Designing an antibody Fv against a DUF721 domain-containing protein

The target is a DUF721 domain-containing protein from a Saprospiraceae bacterium.

Target sequence: MKEEDQKIKGIIGKIFQKEDKLSRVYNNFSIDQIWRDTFGNVISNYTTSVKYYKGTLTVYISSAPLRQELDMSKDSVVKKLNAALKYKKVEKLVIR

Starting Fv, with heavy (HC) and light (LC) chains each numbered sequentially: VH: QVQLQESGPGLVKPSETLSLTCAVSGYSILGLSQLGWIRQPPGKGLEWIGSITVEGSANYNPSLKSRVTISVDTSKNQFSLKLSSVTAADTAVYYCAGIHFLTSNAWNWGQGTLVTVSS VL: QSVLTQPPSVSAAPGQKVTISCSGSSSNIGSNDVSWYQQLPGTAPKLLIYDNSERASGIPDRFSGSKSGTSATLGITGLQTGDEADYYCGTWDSSGRYVFGGGTKLEIK

In silico complex, binder last:
Amino acid sequence: MKEEDQKIKGIIGKIFQKEDKLSRVYNNFSIDQIWRDTFGNVISNYTTSVKYYKGTLTVYISSAPLRQELDMSKDSVVKKLNAALKYKKVEKLVIR
Amino acid sequence: QVQLQESGPGLVKPSETLSLTCAVSGYSILGLSQLGWIRQPPGKGLEWIGSITVEGSANYNPSLKSRVTISVDTSKNQFSLKLSSVTAADTAVYYCAGIHFLTSNAWNWGQGTLVTVSS
Amino acid sequence: QSVLTQPPSVSAAPGQKVTISCSGSSSNIGSNDVSWYQQLPGTAPKLLIYDNSERASGIPDRFSGSKSGTSATLGITGLQTGDEADYYCGTWDSSGRYVFGGGTKLEIK
Repeated sequence: MKEEDQKIKGIIGKIFQKEDKLSRVYNNFSIDQIWRDTFGNVISNYTTSVKYYKGTLTVYISSAPLRQELDMSKDSVVKKLNAALKYKKVEKLVIR
Repeated sequence: QVQLQESGPGLVKPSETLSLTCAVSGYSILGLSQLGWIRQPPGKGLEWIGSITVEGSANYNPSLKSRVTISVDTSKNQFSLKLSSVTAADTAVYYCAGIHFLTSNAWNWGQGTLVTVSS
Repeated sequence: QSVLTQPPSVSAAPGQKVTISCSGSSSNIGSNDVSWYQQLPGTAPKLLIYDNSERASGIPDRFSGSKSGTSATLGITGLQTGDEADYYCGTWDSSGRYVFGGGTKLEIK
């Protein structure tokens, strides 16, 4: 389980490094999975979608109180997420 | 920031049910990945009673499992403990606690409330 | 006996350094991150260290944590009389329980 997760994160990192147009589809899928794995089941269950474009990560949260808590912690959320990605790809977080 | 506060009777008779509520303020309970109860008998160490997620998935200390229920009410930003059939051995300070989604597997503690089981 | 083993007590002089050990197994410390808590006399426990080595908000850098294999260590430098307290380690185990060490009383002499 943990070893398989590390392999997946490694593969995702190699895709990001190549930076081609085809990798945009993979970036959105991989960041969605990393978001859900990083912050656990409660946040995952309230996350309706995750979108990534040119350094901006937009997450859609179905709970207004949870949106407020995430918004107040943006910097720490970005730091934790980039550590999980092993590449500093997220520059800005938008909570919607 | 996150404030947790226990409330409930400080004195409970043997064989009755100990019932406590934890009120979470300054923070949404949805930002806590685990909601837990931990107790400490006077002069002794910490004992995890159990925990629950906001979706209702609970885990209990096997030594207490048959007597423990933990519940959550997200609309009130609260969670609770019921411990049935208490004896003098259940006399302890009871803490509610939460695990913040950013601090992983670490408890943030309420102030604690002493519950004495006595006739 | 506690699932996680800590020395019952340690002592040192003001300004000195101590370490407090926490020994577990592959099913707890070996698989999960360790947290440390300080309990001053008559108060609730307070989070010191999470994720093995990360300091909680407001905790001075003279408190440090580390993990190696199935053991964890809390380090405190520049000891002050206000550090006299009980210290607990804690972690999840493979069965979904949270387990604590038995606690270590730090005496400042």

All structures and effects described here are computed predictions, and none has been confirmed by experiment.

The first mutant combines HC L30S and F101E. HC Leu30, in CDR-H1, rests on the target's Tyr46, while HC Phe101, in CDR-H3, sits among the target's Phe39, Ile43, Leu70 and Val77. Would these swaps make predicted binding worse or better? Worse. The mutant cannot be placed reliably on the target. Burying a charge among nonpolar residues is probably costly, though the serine may contribute too.

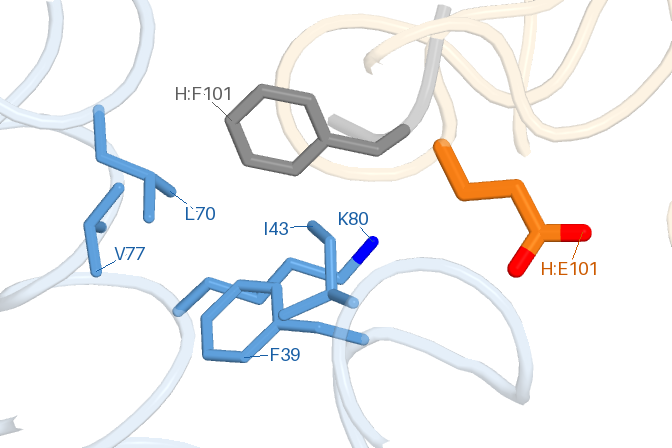
HC F101E laid onto the parent's pose near target Phe39, Ile43, Leu70 and Val77, with the old side chain gray, the new one orange and target residues blue. Each close-up shows one of several predicted models, with close polar atoms joined by dashes; only those that persist from model to model count as bonds in the text.

HC Glu55, in CDR-H2, touches the target's Val42 and hydrogen-bonds to its Asn45. How would you characterise the impact of E55L on the modelled bound state? It is greatly stabilised, and this mutant becomes the parent sequence. Leu55 gives up the hydrogen bond but lies against the target's Asn41, Val42 and Asn45. Covering this helical surface with a nonpolar side chain seems to be worth more than the polar bond.

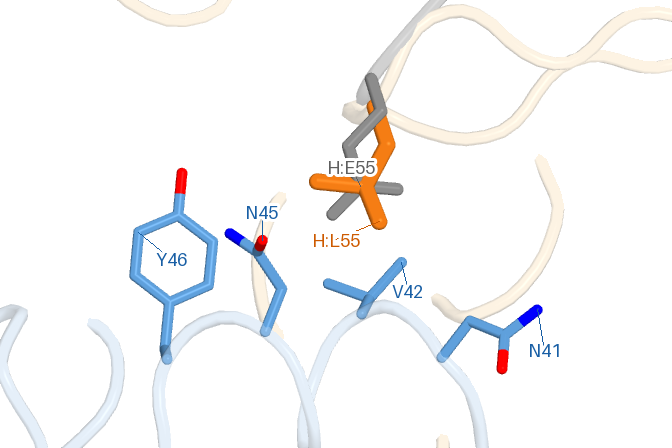
HC E55L beside target Asn41, Val42, Asn45 and Tyr46.

HC Leu102, in CDR-H3, contacts the target's Ser76 and Val77, and its backbone hydrogen-bonds to the target's Lys80. In which direction does L102K push predicted binding? Sharply downward. Lys102 keeps only the Ser76 contact. It probably fits Val77 less well than leucine does, and it brings a positive charge close to Lys80.

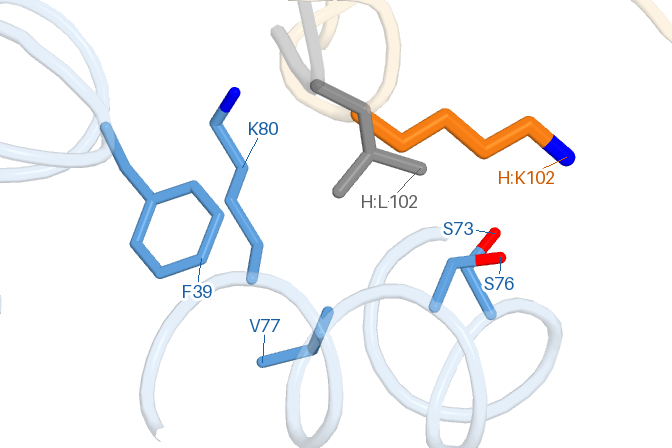
HC L102K beside target Ser76, Val77 and Lys80.

HC Ser28, in CDR-H1, lies against the target's Glu69 and makes a backbone hydrogen bond to it. Does S28P leave predicted binding unchanged? No, it goes down. Pro28 still touches Glu69, but the bond is gone. Proline has no backbone NH to donate, and its ring may also constrain the loop awkwardly.

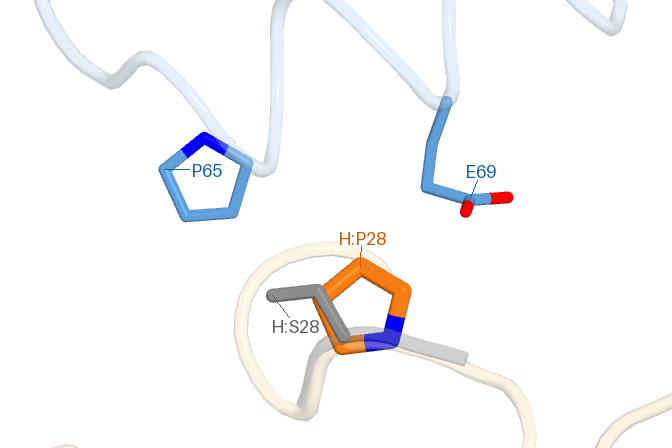
HC S28P beside target Pro65 and Glu69.

HC Gly31 only grazes the target's Leu66, whereas HC Phe101 fills the cluster of four nonpolar target residues. Does pairing G31S with F101V improve predicted binding? No, it is a large regression. Ser31 meets the target's Glu69, and Val101 reaches only Val42 and Ile43. Elsewhere, HC Ser28 shifts from Glu69 to Pro65, HC His100 gains a hydrogen bond to Glu69, and HC Leu55 loses Val42. Valine may be too short for the cluster, but either swap could drive this rearrangement.

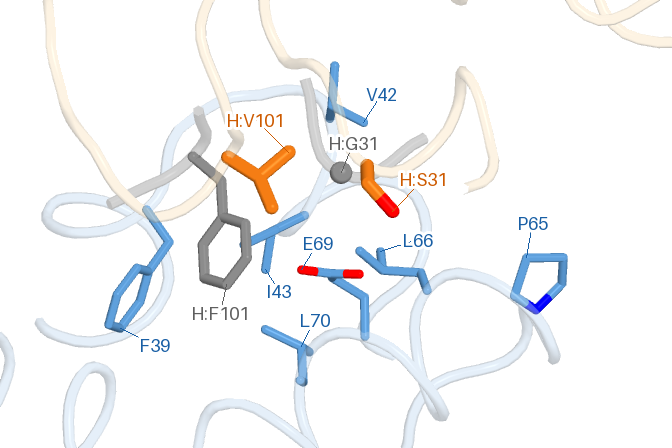
HC F101V and G31S with target Phe39, Val42, Ile43, Leu66, Glu69 and Leu70.

Consider HC L102G, at the leucine that contacts the target's Ser76, Val77 and Lys80. Hypothetically, would it make predicted binding worse or better? Much worse. No dependable bound arrangement emerges. Glycine could still offer a backbone hydrogen bond, so the likely problem is the missing side chain, perhaps along with a floppier loop.

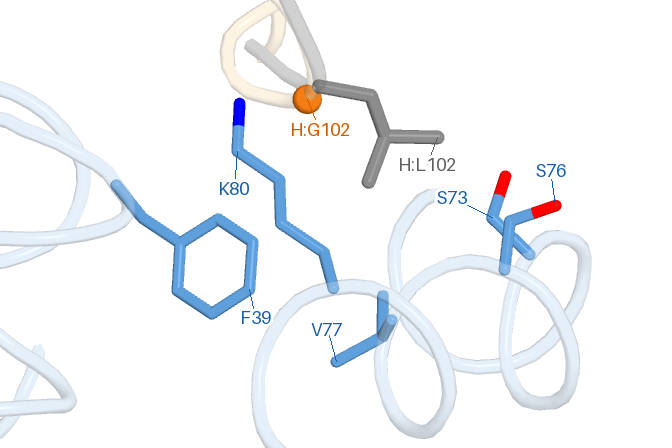
HC L102G laid onto the parent's pose near target Ser76, Val77 and Lys80.

HC Val54 rests on the target's Val42, and HC Phe101 on its nonpolar cluster. What do V54I and F101T together do to the modelled bound state? They destabilise it severely, leaving the Fv's position uncertain. Small, polar threonine looks a poor substitute for an aromatic ring here, although the effect of the extra bulk at position 54 cannot be separated out.

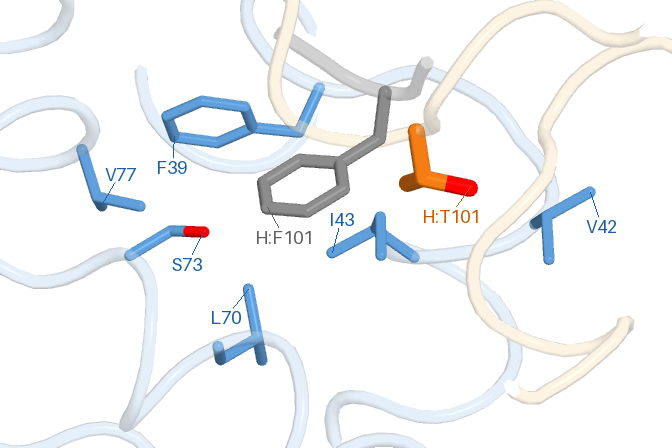
HC F101T laid onto the parent's pose near target Phe39, Ile43, Leu70 and Val77.

HC Leu55 spans the target's Asn41, Val42 and Asn45, while HC Thr103 just brushes its Lys80. Which way do L55T and T103V push predicted binding? Steeply downward. Thr55 retains only Asn45, Val103 remains at the fringe of Lys80, and HC Leu102 picks up the target's Phe39. The reduced coverage at position 55 is a plausible cause, though neither swap is tested alone.

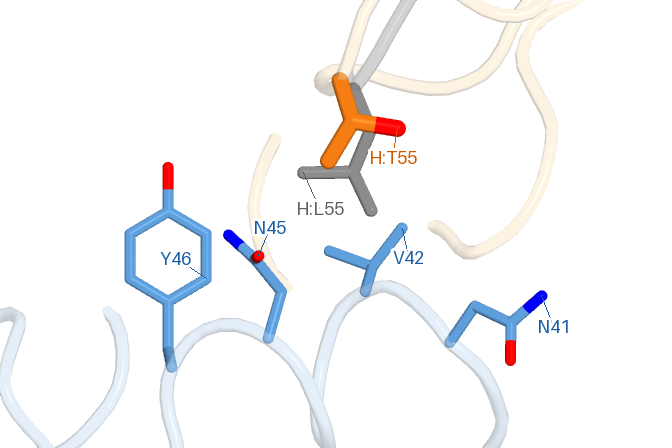
HC L55T beside target Asn41, Val42 and Asn45.

HC S28T alters the serine whose backbone bonds to the target's Glu69. Does it leave predicted binding unchanged? Yes, essentially, and the parent sequence keeps its serine. Thr28 lacks the hydrogen bond but touches both Pro65 and Glu69 on the target. The added contact may offset the lost bond, a compensation that proline does not provide.

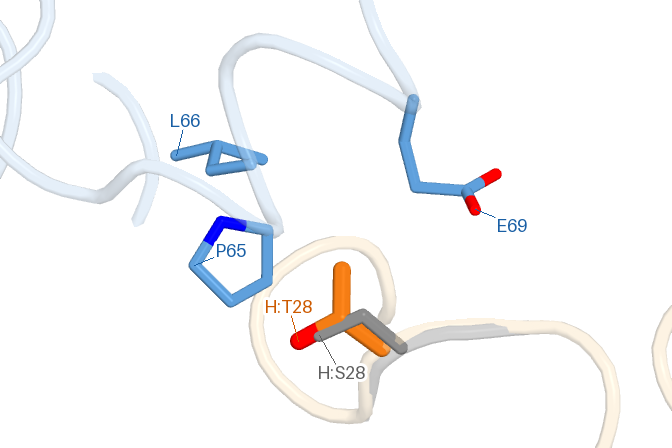
HC S28T beside target Pro65, Leu66 and Glu69.

HC G31R and F101I replace the glycine near the target's Leu66 and the ring in its nonpolar cluster. Does this mutant represent an improvement in predicted binding? No, a large regression, with no trustworthy placement on the target. Isoleucine is nonpolar but may lack the ring's reach, and arginine may crowd a spot that previously held no side chain.

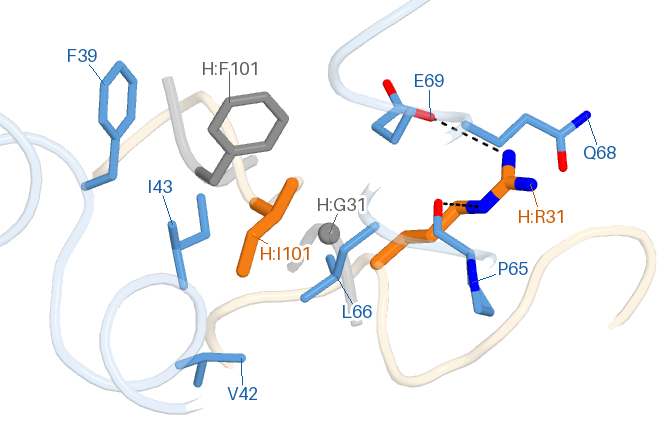
HC F101I and G31R with target Phe39, Ile43, Leu66, Gln68 and Glu69.

HC Tyr27, in CDR-H1, leans on the target's Glu69, and HC Ile99, in CDR-H3, makes no lasting contact with the target. Would Y27L with I99A make predicted binding worse or better? Better, and both swaps join E55L in the parent sequence. Leu27 still leans on Glu69 and Ala99 remains out of contact, so the contacts at these positions do not explain the gain. Smaller side chains might let the loops settle more comfortably, but neither swap can be credited individually.

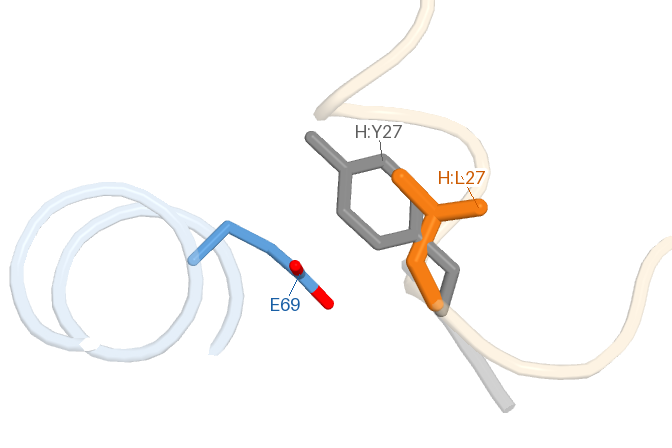
HC Y27L beside target Glu69.

HC L55Q changes the leucine lying across the target's Asn41, Val42 and Asn45. How would you describe its impact on the modelled bound state? The bound state is strongly destabilised. Gln55 hydrogen-bonds to the backbone of Asn41 and touches Val42, but loses Asn45. Glutamine is uncharged and still fares poorly, which suggests that leucine's advantage over glutamate comes from nonpolar fit and not simply from removing a charge.

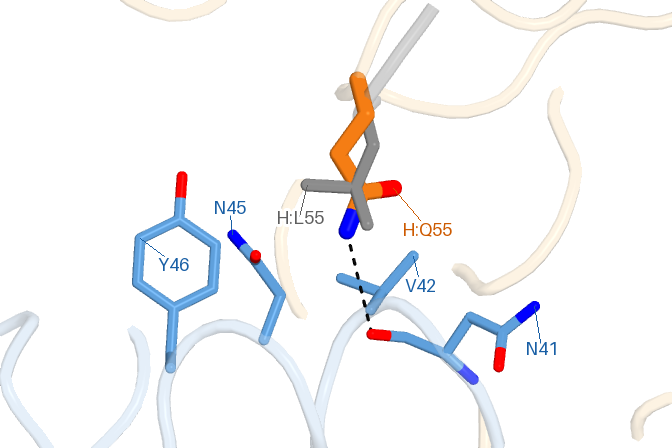
HC L55Q beside target Asn41, Val42 and Asn45.

HC Leu27 touches the target's Glu69. HC Leu102 now rests against the target's Ser76, Val77 and Lys80, keeping its backbone bond to Lys80. In which direction do L27F and L102Y push predicted binding? Far downward. Phe27 stays on Glu69, but Tyr102 contacts only Ser73 and Ser76, and HC Leu30 loses a contact with the target's Leu66. HC Ser104 gains a hydrogen bond to the target's Lys80, while LC Asp51 and Glu54 form salt bridges with its Lys80 and Lys79, respectively. These exposed polar links apparently fail to make up for the lost packing.

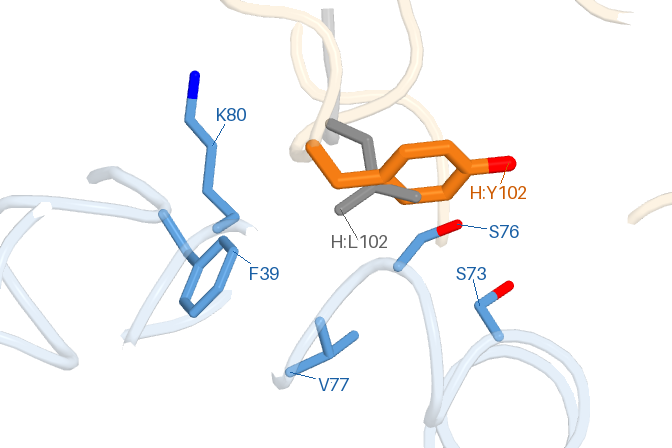
HC L102Y beside target Ser73, Ser76, Val77 and Lys80.

HC L27V and L102F change the same two leucines, one on the target's Glu69 and the other on Ser76, Val77 and Lys80. Do they leave predicted binding unchanged? No, it drops heavily. Val27 keeps Glu69, while Phe102 contacts the target's Phe39, Ser73 and Ser76 and loses Val77 and Lys80. Both LC salt bridges appear again, and HC Leu30 again leaves Leu66. The recurring pattern casts suspicion on a ring at position 102.

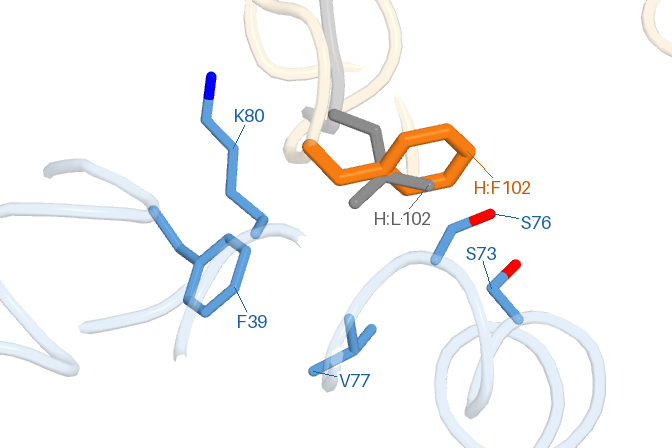
HC L102F, from the mutant that also carries L27V, beside target Phe39, Ser73, Ser76 and Val77.

Now take HC L102F alone, replacing the leucine on the target's Ser76, Val77 and Lys80. Is this mutant an improvement in predicted binding? No, it is a large regression. Phe102 again sits on Phe39, Ser73 and Ser76 without the backbone bond. LC Asp51 pairs with the target's Lys80, and HC Leu30 loses Leu66. This swap is therefore enough to cause the predicted loss, probably because the ring cannot sit where leucine does and shifts the Fv.

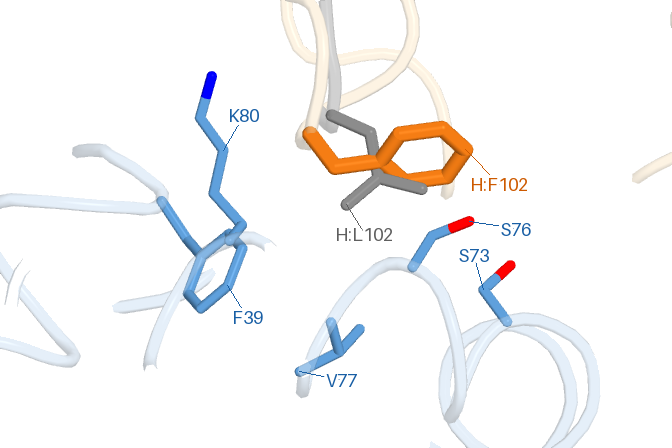
HC L102F as a single swap beside target Phe39, Ser73, Ser76 and Val77.

The best design overall carries HC Y27L, E55L and I99A. It is predicted to bind far better than the starting Fv, and its interface is modelled with confidence.

Final sequence: VH: QVQLQESGPGLVKPSETLSLTCAVSGLSILGLSQLGWIRQPPGKGLEWIGSITVLGSANYNPSLKSRVTISVDTSKNQFSLKLSSVTAADTAVYYCAGAHFLTSNAWNWGQGTLVTVSS VL: QSVLTQPPSVSAAPGQKVTISCSGSSSNIGSNDVSWYQQLPGTAPKLLIYDNSERASGIPDRFSGSKSGTSATLGITGLQTGDEADYYCGTWDSSGRYVFGGGTKLEIK

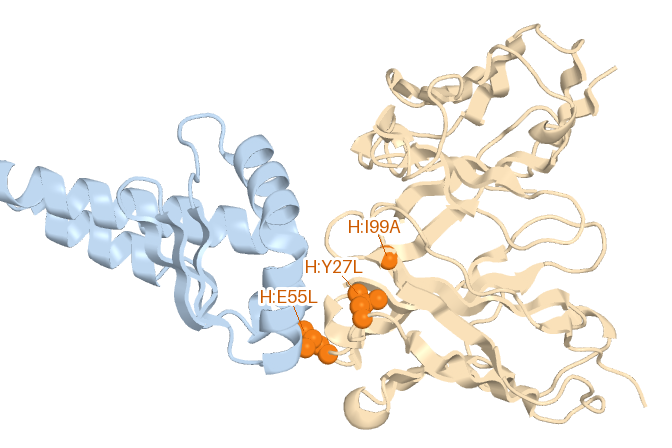
The whole final complex, with the target pale blue, the binder pale orange and the side chains that differ from the start as orange spheres.

The predictions favor a binder that covers this target's helices with well-fitted nonpolar side chains from the HC loops. HC Phe101 occupies the target's Phe39, Ile43, Leu70 and Val77 cluster. Every mutant with a smaller or polar residue there fares worse, although each also carries a second swap. HC position 102 favors leucine, which reaches the target's Val77 and keeps a backbone bond to Lys80; glycine, lysine and aromatic rings are best avoided. HC position 55 also favors leucine over polar residues, covering the target's Asn41, Val42 and Asn45 while HC Val54 adds contact with Val42.

In CDR-H1, the preferred design has HC Leu30 on the target's Tyr46 and Leu66, and HC Leu27 on its Glu69, the latter introduced together with HC Ala99. HC position 28 accepts serine or threonine better than proline. Across these mutants, new hydrogen bonds and salt bridges do not rescue predicted binding when they come at the expense of close nonpolar packing.